# A nanobody against the helix and loops of a mycobacterial DUF2694 protein

The nanobody covers a short stretch of helix and the loops around it on a DUF2694 domain-containing protein from Mycobacterium, a surface that mixes exposed hydrophobic side chains with charged ones. All structures and outcomes described here are computed, and none has been measured.

Target sequence: MADSDEQAASEPTIVECSADGTLLIEVDYSGEQVRVQLEPEAATWPMEVLADRIIRLHRLALMRARADRRLVENFGVSPTRGWPSHAEVDEYRRSAIDF

Starting nanobody: EVQLVESGGGLVQPGRSLTLSCAASGFTVSTNLMGWYRQAPGKQRELVAAITNSLTRVADSVKGRFTISRDNAKNSIYLQMNSLRPEDTALYYCAKIHDIGSDDPNNTEYNYWGQGTQVTVSS

Folding the sequences together gives this model.
Amino acid sequence: MADSDEQAASEPTIVECSADGTLLIEVDYSGEQVRVQLEPEAATWPMEVLADRIIRLHRLALMRARADRRLVENFGVSPTRGWPSHAEVDEYRRSAIDF
Amino acid sequence: EVQLVESGGGLVQPGRSLTLSCAASGFTVSTNLMGWYRQAPGKQRELVAAITNSLTRVADSVKGRFTISRDNAKNSIYLQMNSLRPEDTALYYCAKIHDIGSDDPNNTEYNYWGQGTQVTVSS
């Protein structure tokens, strides 16, 4: 986050956790993955299930980072970029994060 | 039930500072969009500062003078107002912001509001 001059002095991140607590994804505000944390029961999942859950939770984290940035940019002259609203992020979490 | 209770307003001289507080109940501040709005007599309510998960922003008219912050343990947000000017005189509202994709940052149709706290800056 040193490259992101408008993001605050400390490197802020988005943390998203599955509802059951088995999976945690942390991204920076550019969307780069910073941390993936698995609880032991995730080791019992078929590999395709693990991959799919990581992808869905990462997409949620990216959507939230973009919604936060879109809200901040509405205070400036930056044009709207077509990024999601927070309502759309919340809907995705409700519909896609069933673990 | 969602409740927002503002405090900290008052009458102050130009150049002085105030800190506004907003205590929230019925929801968790840290996982919601929060902000401060103000409304001067005869004017539209305007967004002054917003706080998201990790990002904050203040309106250009108060940049460098006002700071929004959050205390998760107290489920509260704050507005630190420095170098106050007569034009900052307004009723200040805490809000839980409902971001539905409108391009108008002053679209407030679905926000939850507190009762407001009056700030008056006068000699």
């Amino acid at each position: 986050m040193a490259d992101s001059d408008e993001q605050a002095a400390s490197e802020p991140t988005i943390v998203e956790c599955s509802a059951d607590g088995t999976l945690l994804i942390e991204v920076d505000y550019s969307g780069e993955q910073v941390r993936v944390q698995l609880e032991p029961e995730a080791a019992t999942w078929p590999m395709e299930v693990l991959a799919d859950r990581i992808i869905r939770l990462h997409r949620l984290a990216l959507m939230r980072a973009r919604a936060d940035r879109r809200l901040v940019e509405n205070f400036g002259v930056s044009p709207t970029r077509g990024w999601p609203s927070h309502a759309e992020v919340d809907e995705y979490r409700r519909s896609a994060i069933d673990f | 039930e969602v409740q927002l209770v503002e405090s900290g307003g008052g009458l102050v001289q130009p150049g002085r500072s105030l800190t506004l507080s907003c205590a929230a109940s019925g929801f968790t501040v840290s996982t919601n969009l929060m902000g401060w709005y103000r409304q001067a007599p005869g004017k539209q309510r305007e967004l002054v500062a917003a706080i998201t998960n990790s990002l904050t922003r203040v309106a250009d008219s108060v940049k460098g003078r006002f700071t929004i912050s959050r205390d998760n343990a107290k489920n509260s947000i704050y507005l630190q107002m420095n170098s106050l000017r007569p034009e900052d005189t307004a009723l200040y509202y805490c809000a839980k912001i409902h971001d539905i994709g409108s391009d108008d940052p002053n679209n407030t149709e679905y926000n939850y509001w507190g009762q407001g706290t009056q700030v008056t800056v006068s000699s």

Residues are numbered sequentially along each chain, without an antibody numbering scheme. At the start, the binder's CDR2 lies against the helix: T52 rests on target D68, L55 sits among target Y29, D68, R69 and V72, and R57 covers target V72 and F75. Binder A59 and framework L47 also meet F75, while L33 in CDR1 touches target L71 and H86. In CDR3, D99 forms a salt bridge with target R70 and hydrogen bonds with H86 and the backbone of A87.

Each variant is made from the baseline, the best design so far, and compared with it.

## CDR3 at target R70 and CDR2 at target D68

A59Y+D99W+G101W scores far below the starting design. No reliable pose is predicted, so the new contacts are unknown. Tryptophan cannot replace the charge that binder D99 offers target R70, which is a plausible cause, but large rings also replace small residues at positions 59 and 101.

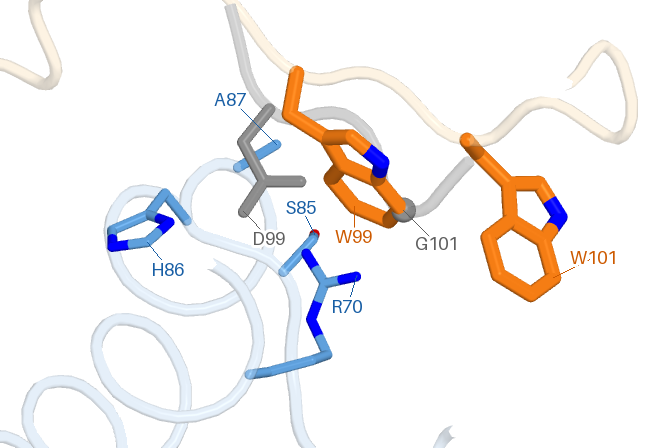
D99W+G101W laid onto the baseline pose near target R70, H86 and A87, with old side chains gray, new ones orange and target residues blue. Throughout, dashed lines are the polar contacts of just the one model drawn; the text counts only contacts that most of the models share.

N53S+S54G scores above the starting design and becomes the baseline. This part of CDR2 gives up its contacts with target P12, T13 and I14. Instead, binder S53 hydrogen-bonds to target Y29 and D68, G54 keeps the backbone bond to Y29, and binder T52 gains a hydrogen bond to D68. The smaller pair may let the loop bring its hydroxyl groups to the target's carboxylate, though neither edit is tested alone.

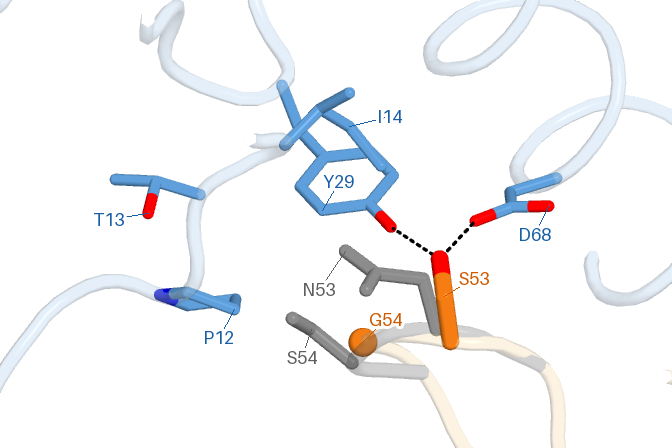
N53S+S54G with target P12, T13, I14, Y29 and D68.

With T52N+D99H+P105L, the design falls far below the new baseline. It has no dependable pose. Histidine lacks the negative charge that pairs binder D99 with target R70, and the other edits alter residues that rest on target D68 and V77, so the damage could come from several places.

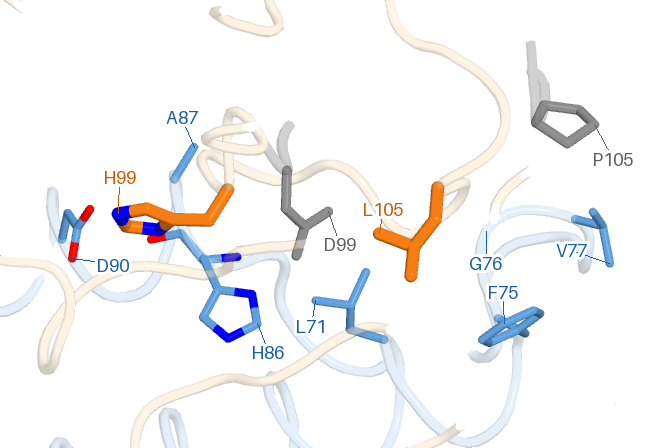
D99H+P105L laid onto the baseline pose, with target F75, V77, H86 and A87.

T52I+G101S+S102E also scores far below the baseline. Binder I52 reaches target V72 and H86 as well as D68, but it has no hydroxyl to bond with the carboxylate. Binder G54 and R57 lose their hydrogen bonds to target Y29 and V72, and L33 leaves target H86. The CDR3 edits make little contact, so a likely reading is that isoleucine unsettles CDR2.

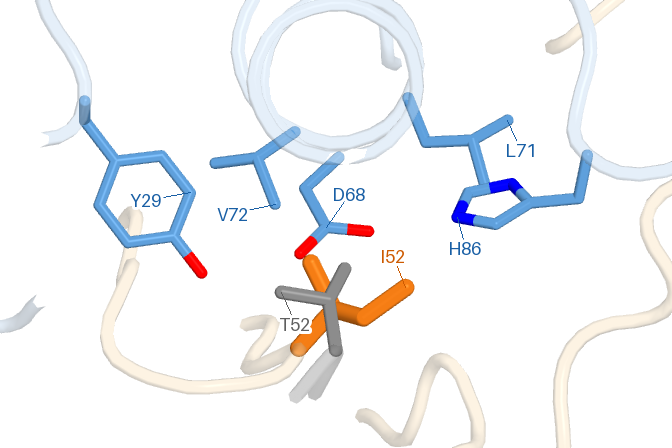
T52I among target D68, L71, V72 and H86.

L55W+I100H lands far below the baseline. Its placement on the target is uncertain. Binder L55 is closely surrounded by target Y29, D68, R69 and V72, where an indole ring may not fit. Binder I100 only grazes target S85 and A87, although its replacement could contribute too.

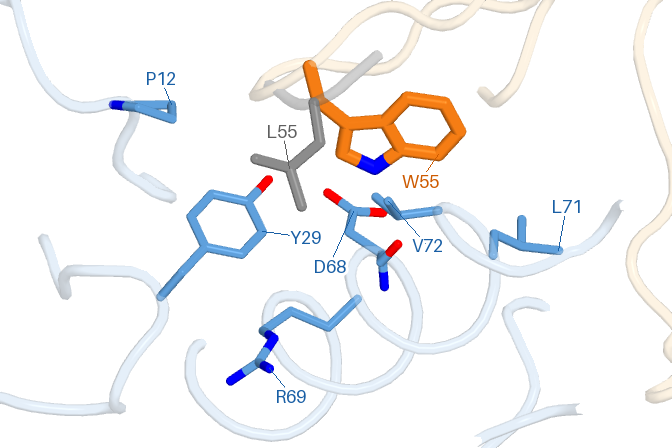
L55W with target Y29, D68, R69 and V72.

## The target loops on either side of the helix

G101S+P105E scores below the baseline. Binder P105 lies against target V77, whereas glutamate only brushes V77, S78 and P79. Binder S101 stays as marginal as the glycine it replaces. New backbone hydrogen bonds from binder D99 and I100 to target H86 and S85 do not rescue the variant, perhaps because proline's nonpolar contact or its stiffening of CDR3 is worth more.

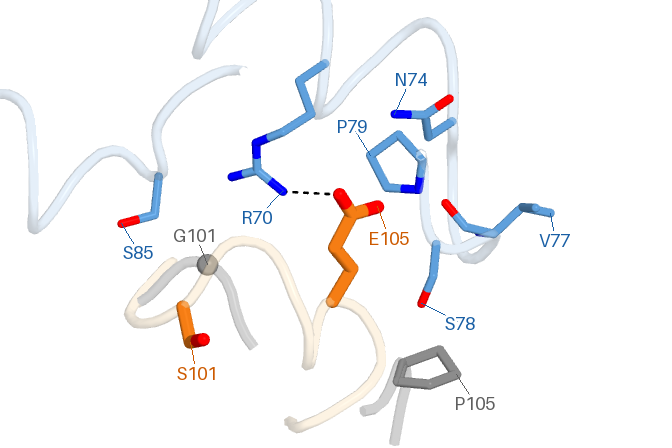
G101S+P105E with the old binder laid onto the new pose, near target R70, V77, P79 and S85.

L33Q+G54W+A59M comes in far below the baseline. No trustworthy pose emerges. Tryptophan may crowd the spot beside target Y29 where glycine sat, and glutamine brings a polar amide to a position that faces target L71. The effect of methionine near target F75 cannot be separated from these.

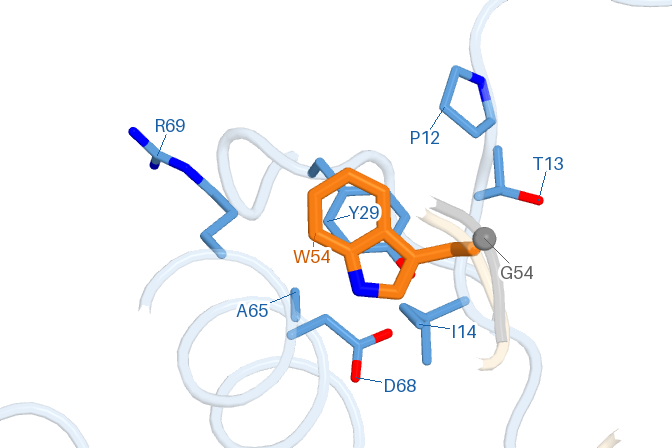
G54W laid onto the baseline pose, with target P12, T13, I14 and Y29.

T52I+G54S+P105V scores far below the baseline as well. Binder I52 still touches target D68 but again cannot hydrogen-bond to it. Binder S54 returns to target P12, neither it nor S53 bonds to target Y29, and V105 meets target F75 in place of V77. Exchanging CDR2's polar contacts for simple packing appears to be a poor trade here.

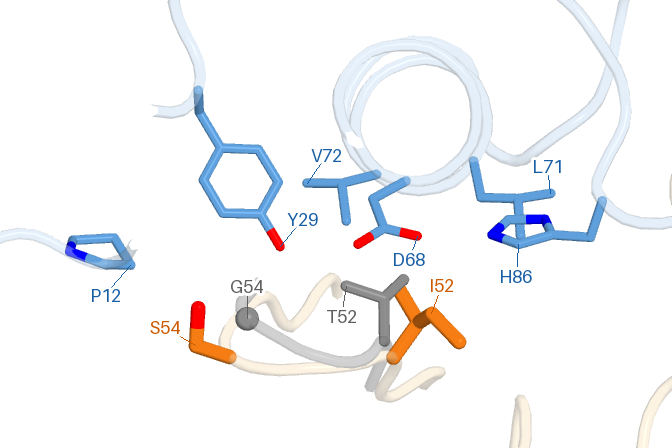
T52I+G54S with target P12, Y29 and D68.

For S53D+D99E+D103A, the result is far below the baseline. The complex is too uncertain to read contacts from. Aspartate at binder position 53 would put a negative charge beside target D68. Glutamate at 99 keeps the charge, but its extra length could spoil the fit with target R70 and H86. Binder D103 has no stable contact to lose.

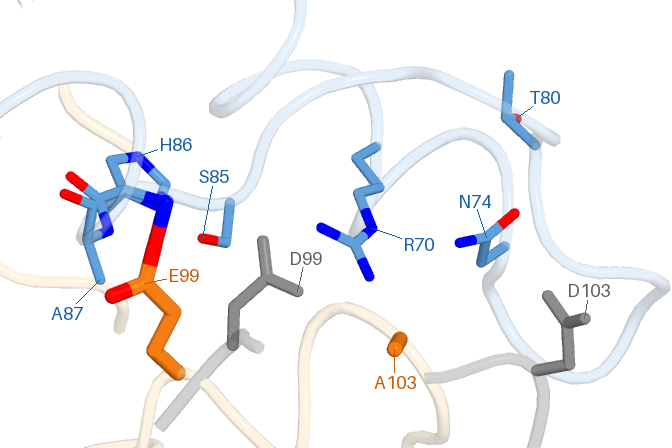
D99E+D103A with target R70, S85, H86 and A87.

G101Y+D103P scores below the baseline. Binder Y101 gains a contact with target P79, P103 makes no lasting contact, and S53 loses its hydrogen bond to target Y29. These changes do not clearly explain the result. Removing a glycine and adding a proline may restrict the shapes CDR3 can take.

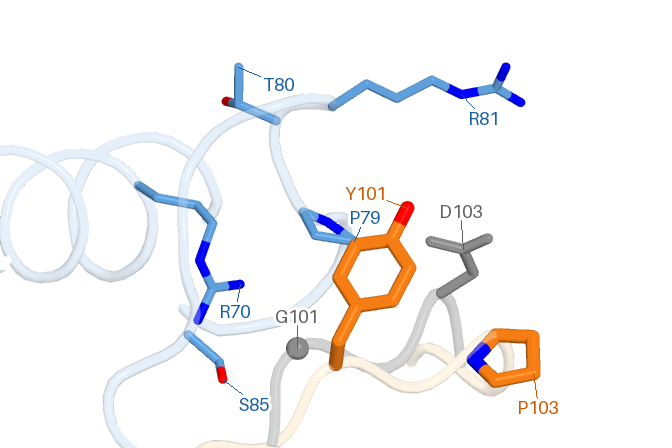
G101Y+D103P near target R70, P79 and S85.

## The hydrophobic patch at target L71, V72 and F75

A59Y+G101Q drops far below the baseline. The binder shifts on the target: Y59 only skims target L71 and V72, and neither it nor binder R57 lies against target F75 any longer. Binder Q101 remains peripheral. The inference is that tyrosine's broad, rigid ring displaces this side of the nanobody from F75.

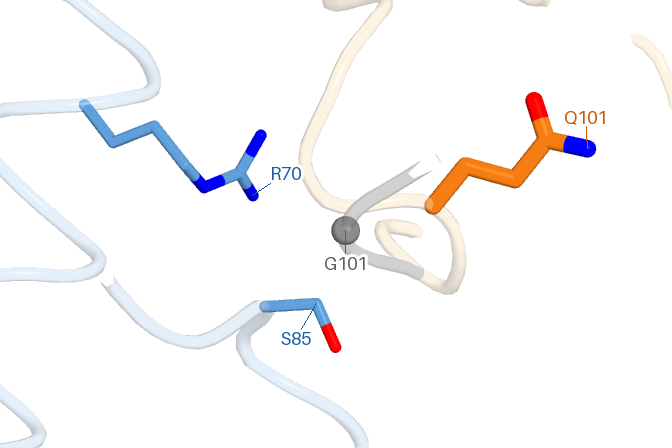
G101Q beside target R70 and S85.

T52I+R57N+P105E scores below the baseline. Binder N57 preserves arginine's contacts with target V72 and F75 but loses the bond to the E73 backbone. This time binder E105 forms a salt bridge with target R70 and rests on G76 and V77. Isoleucine at 52 once more removes the hydrogen bond to target D68, a loss that may outweigh the new ion pair.

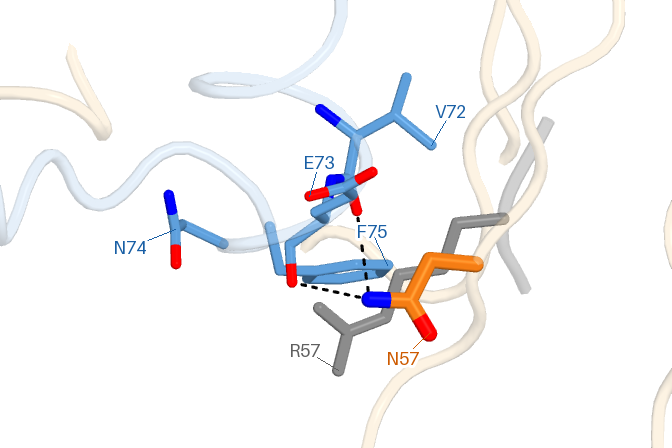
R57N with target V72, E73 and F75.

L55I+A59K+S102Y also ends up below the baseline. Binder I55 keeps leucine's neighbours and adds target P12, K59 stays on target F75, which binder P105 now reaches too, and Y102 lightly touches target R70 and G76. The contacts offer no clear explanation. Isoleucine's different branching or lysine's charge beside a hydrophobic patch could carry a cost.

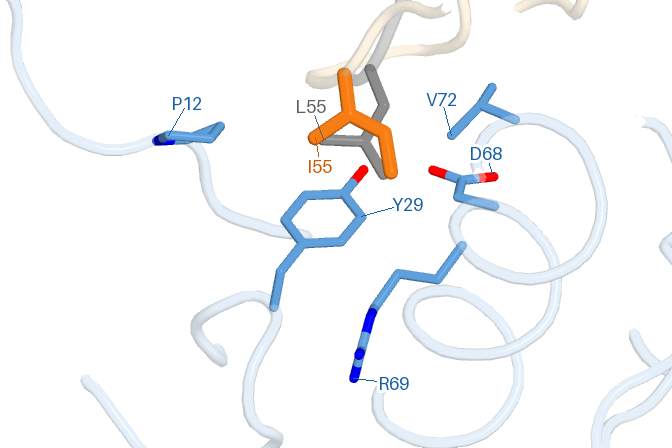
L55I among target P12, Y29, D68, R69 and V72.

L33V+R57T+I100V scores above the baseline, and all three edits are carried forward. Each shortens a side chain while keeping its nonpolar neighbours: binder V33 touches target L71 and H86, T57 covers V72 and F75, and V100 grazes S85 and A87. Arginine's bonds to the target backbone disappear, as does the bond from binder S53 to target Y29, so these seem dispensable. Binder G101 gains a backbone hydrogen bond to target S78. The smaller residues may together let the binder seat more comfortably.

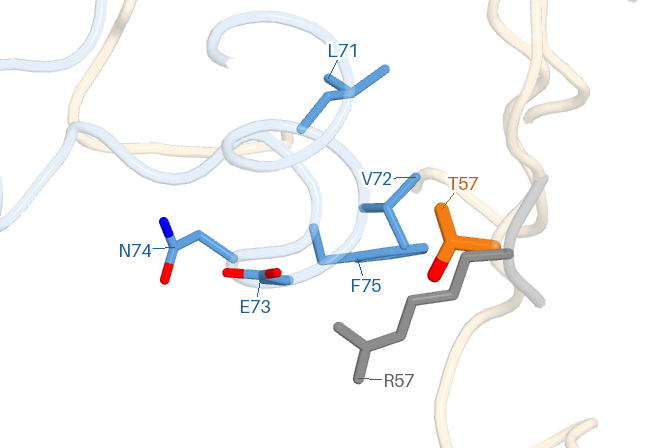
R57T with target V72, E73 and F75.

## CDR2 and CDR3 along target D68 to P79

T52Y+D103S+P105V scores far below this baseline. The prediction settles on no convincing pose. Binder T52 now fits against target L71 while bonding to D68, and tyrosine is probably too large to put its hydroxyl in the same place. Replacing binder P105, which lies on target F75 and V77, or the more peripheral D103 may add to the effect.

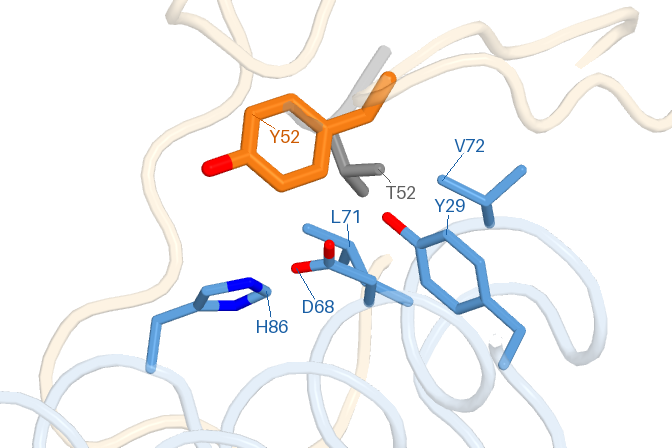
T52Y with target Y29, D68, L71 and H86.

T57N+V58F+S102E falls below the baseline. Binder N57 adds a hydrogen bond to the backbone of target V72, while F58 makes no more of target F75 than valine does. In CDR3, positions 101 and 102 lose their backbone bonds to target S78, P105 moves from target V77 to G76, and D103 meets target P79. This rearrangement may be the cost, and the added bond at 57 is not enough to lift the variant.

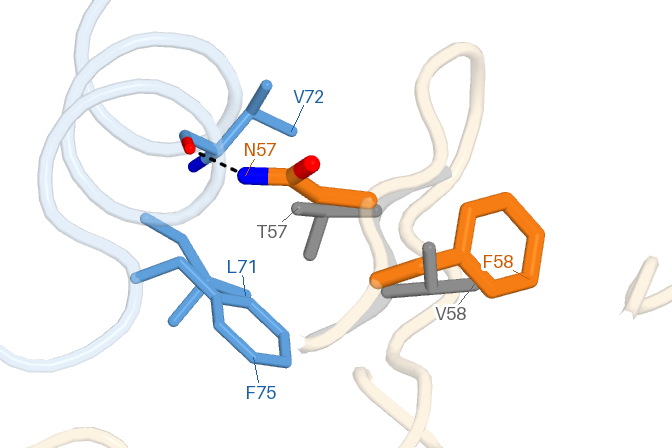
T57N+V58F beside target L71, V72 and F75.

T57G+A59M+V100I scores above the baseline and replaces it. Binder G57 nearly lets go of target V72 and F75, while M59 lays a longer, flexible nonpolar side chain on F75. The restored I100 rests on target A87, and binder A50 now reaches target L71. Binder G54 and G101 lose their backbone bonds to target Y29 and S78, and P105 leaves target V77. Glycine may make room for methionine and for closer hydrophobic packing, but no single edit can be credited.

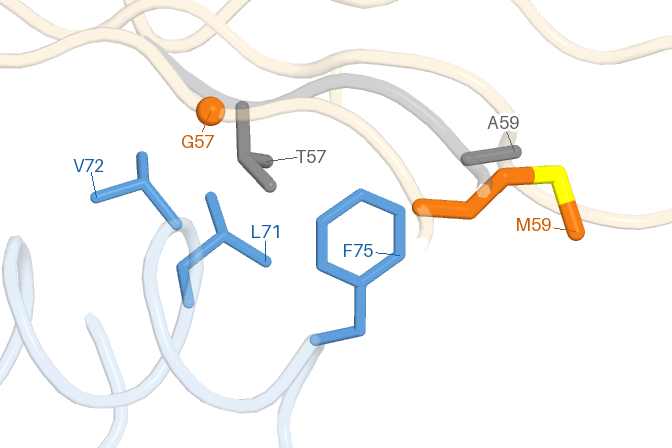
T57G+A59M with target L71, V72 and F75.

## The whole interface

The best design carries L33V+N53S+S54G+R57G+A59M relative to the start and scores far above it. Its interface is predicted with moderate confidence.

Best design: EVQLVESGGGLVQPGRSLTLSCAASGFTVSTNVMGWYRQAPGKQRELVAAITSGLTGVMDSVKGRFTISRDNAKNSIYLQMNSLRPEDTALYYCAKIHDIGSDDPNNTEYNYWGQGTQVTVSS

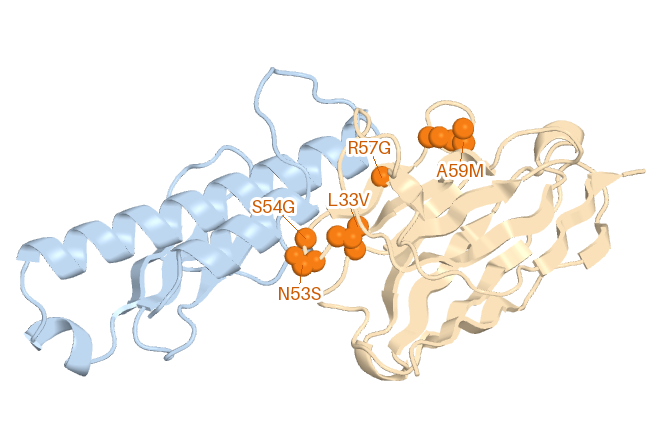
The whole complex, with the target pale blue, the binder pale orange and side chains that differ from the start as orange spheres.

The predictions favor a binder with short polar anchors: threonine at 52 to hydrogen-bond with target D68, and aspartate at 99 to engage target R70, H86 and A87. Around them they favor moderate-sized nonpolar side chains, with binder L55 between target Y29 and the helix, V33 and A50 on target L71, L47 and M59 on target F75, and I100 on target A87. Small residues suit binder positions 53, 54 and 57.

Because every variant combines edits, the cautions are inferences. The predictions argue against replacing binder T52, D99 or P105, against aromatic rings at 52, 54, 55, 59 or 101, and against a negative charge beside target D68. Extra hydrogen bonds or salt bridges at the rim do not reliably improve predicted binding, and the favored designs keep both anchors while covering the target's hydrophobic patch without crowding it.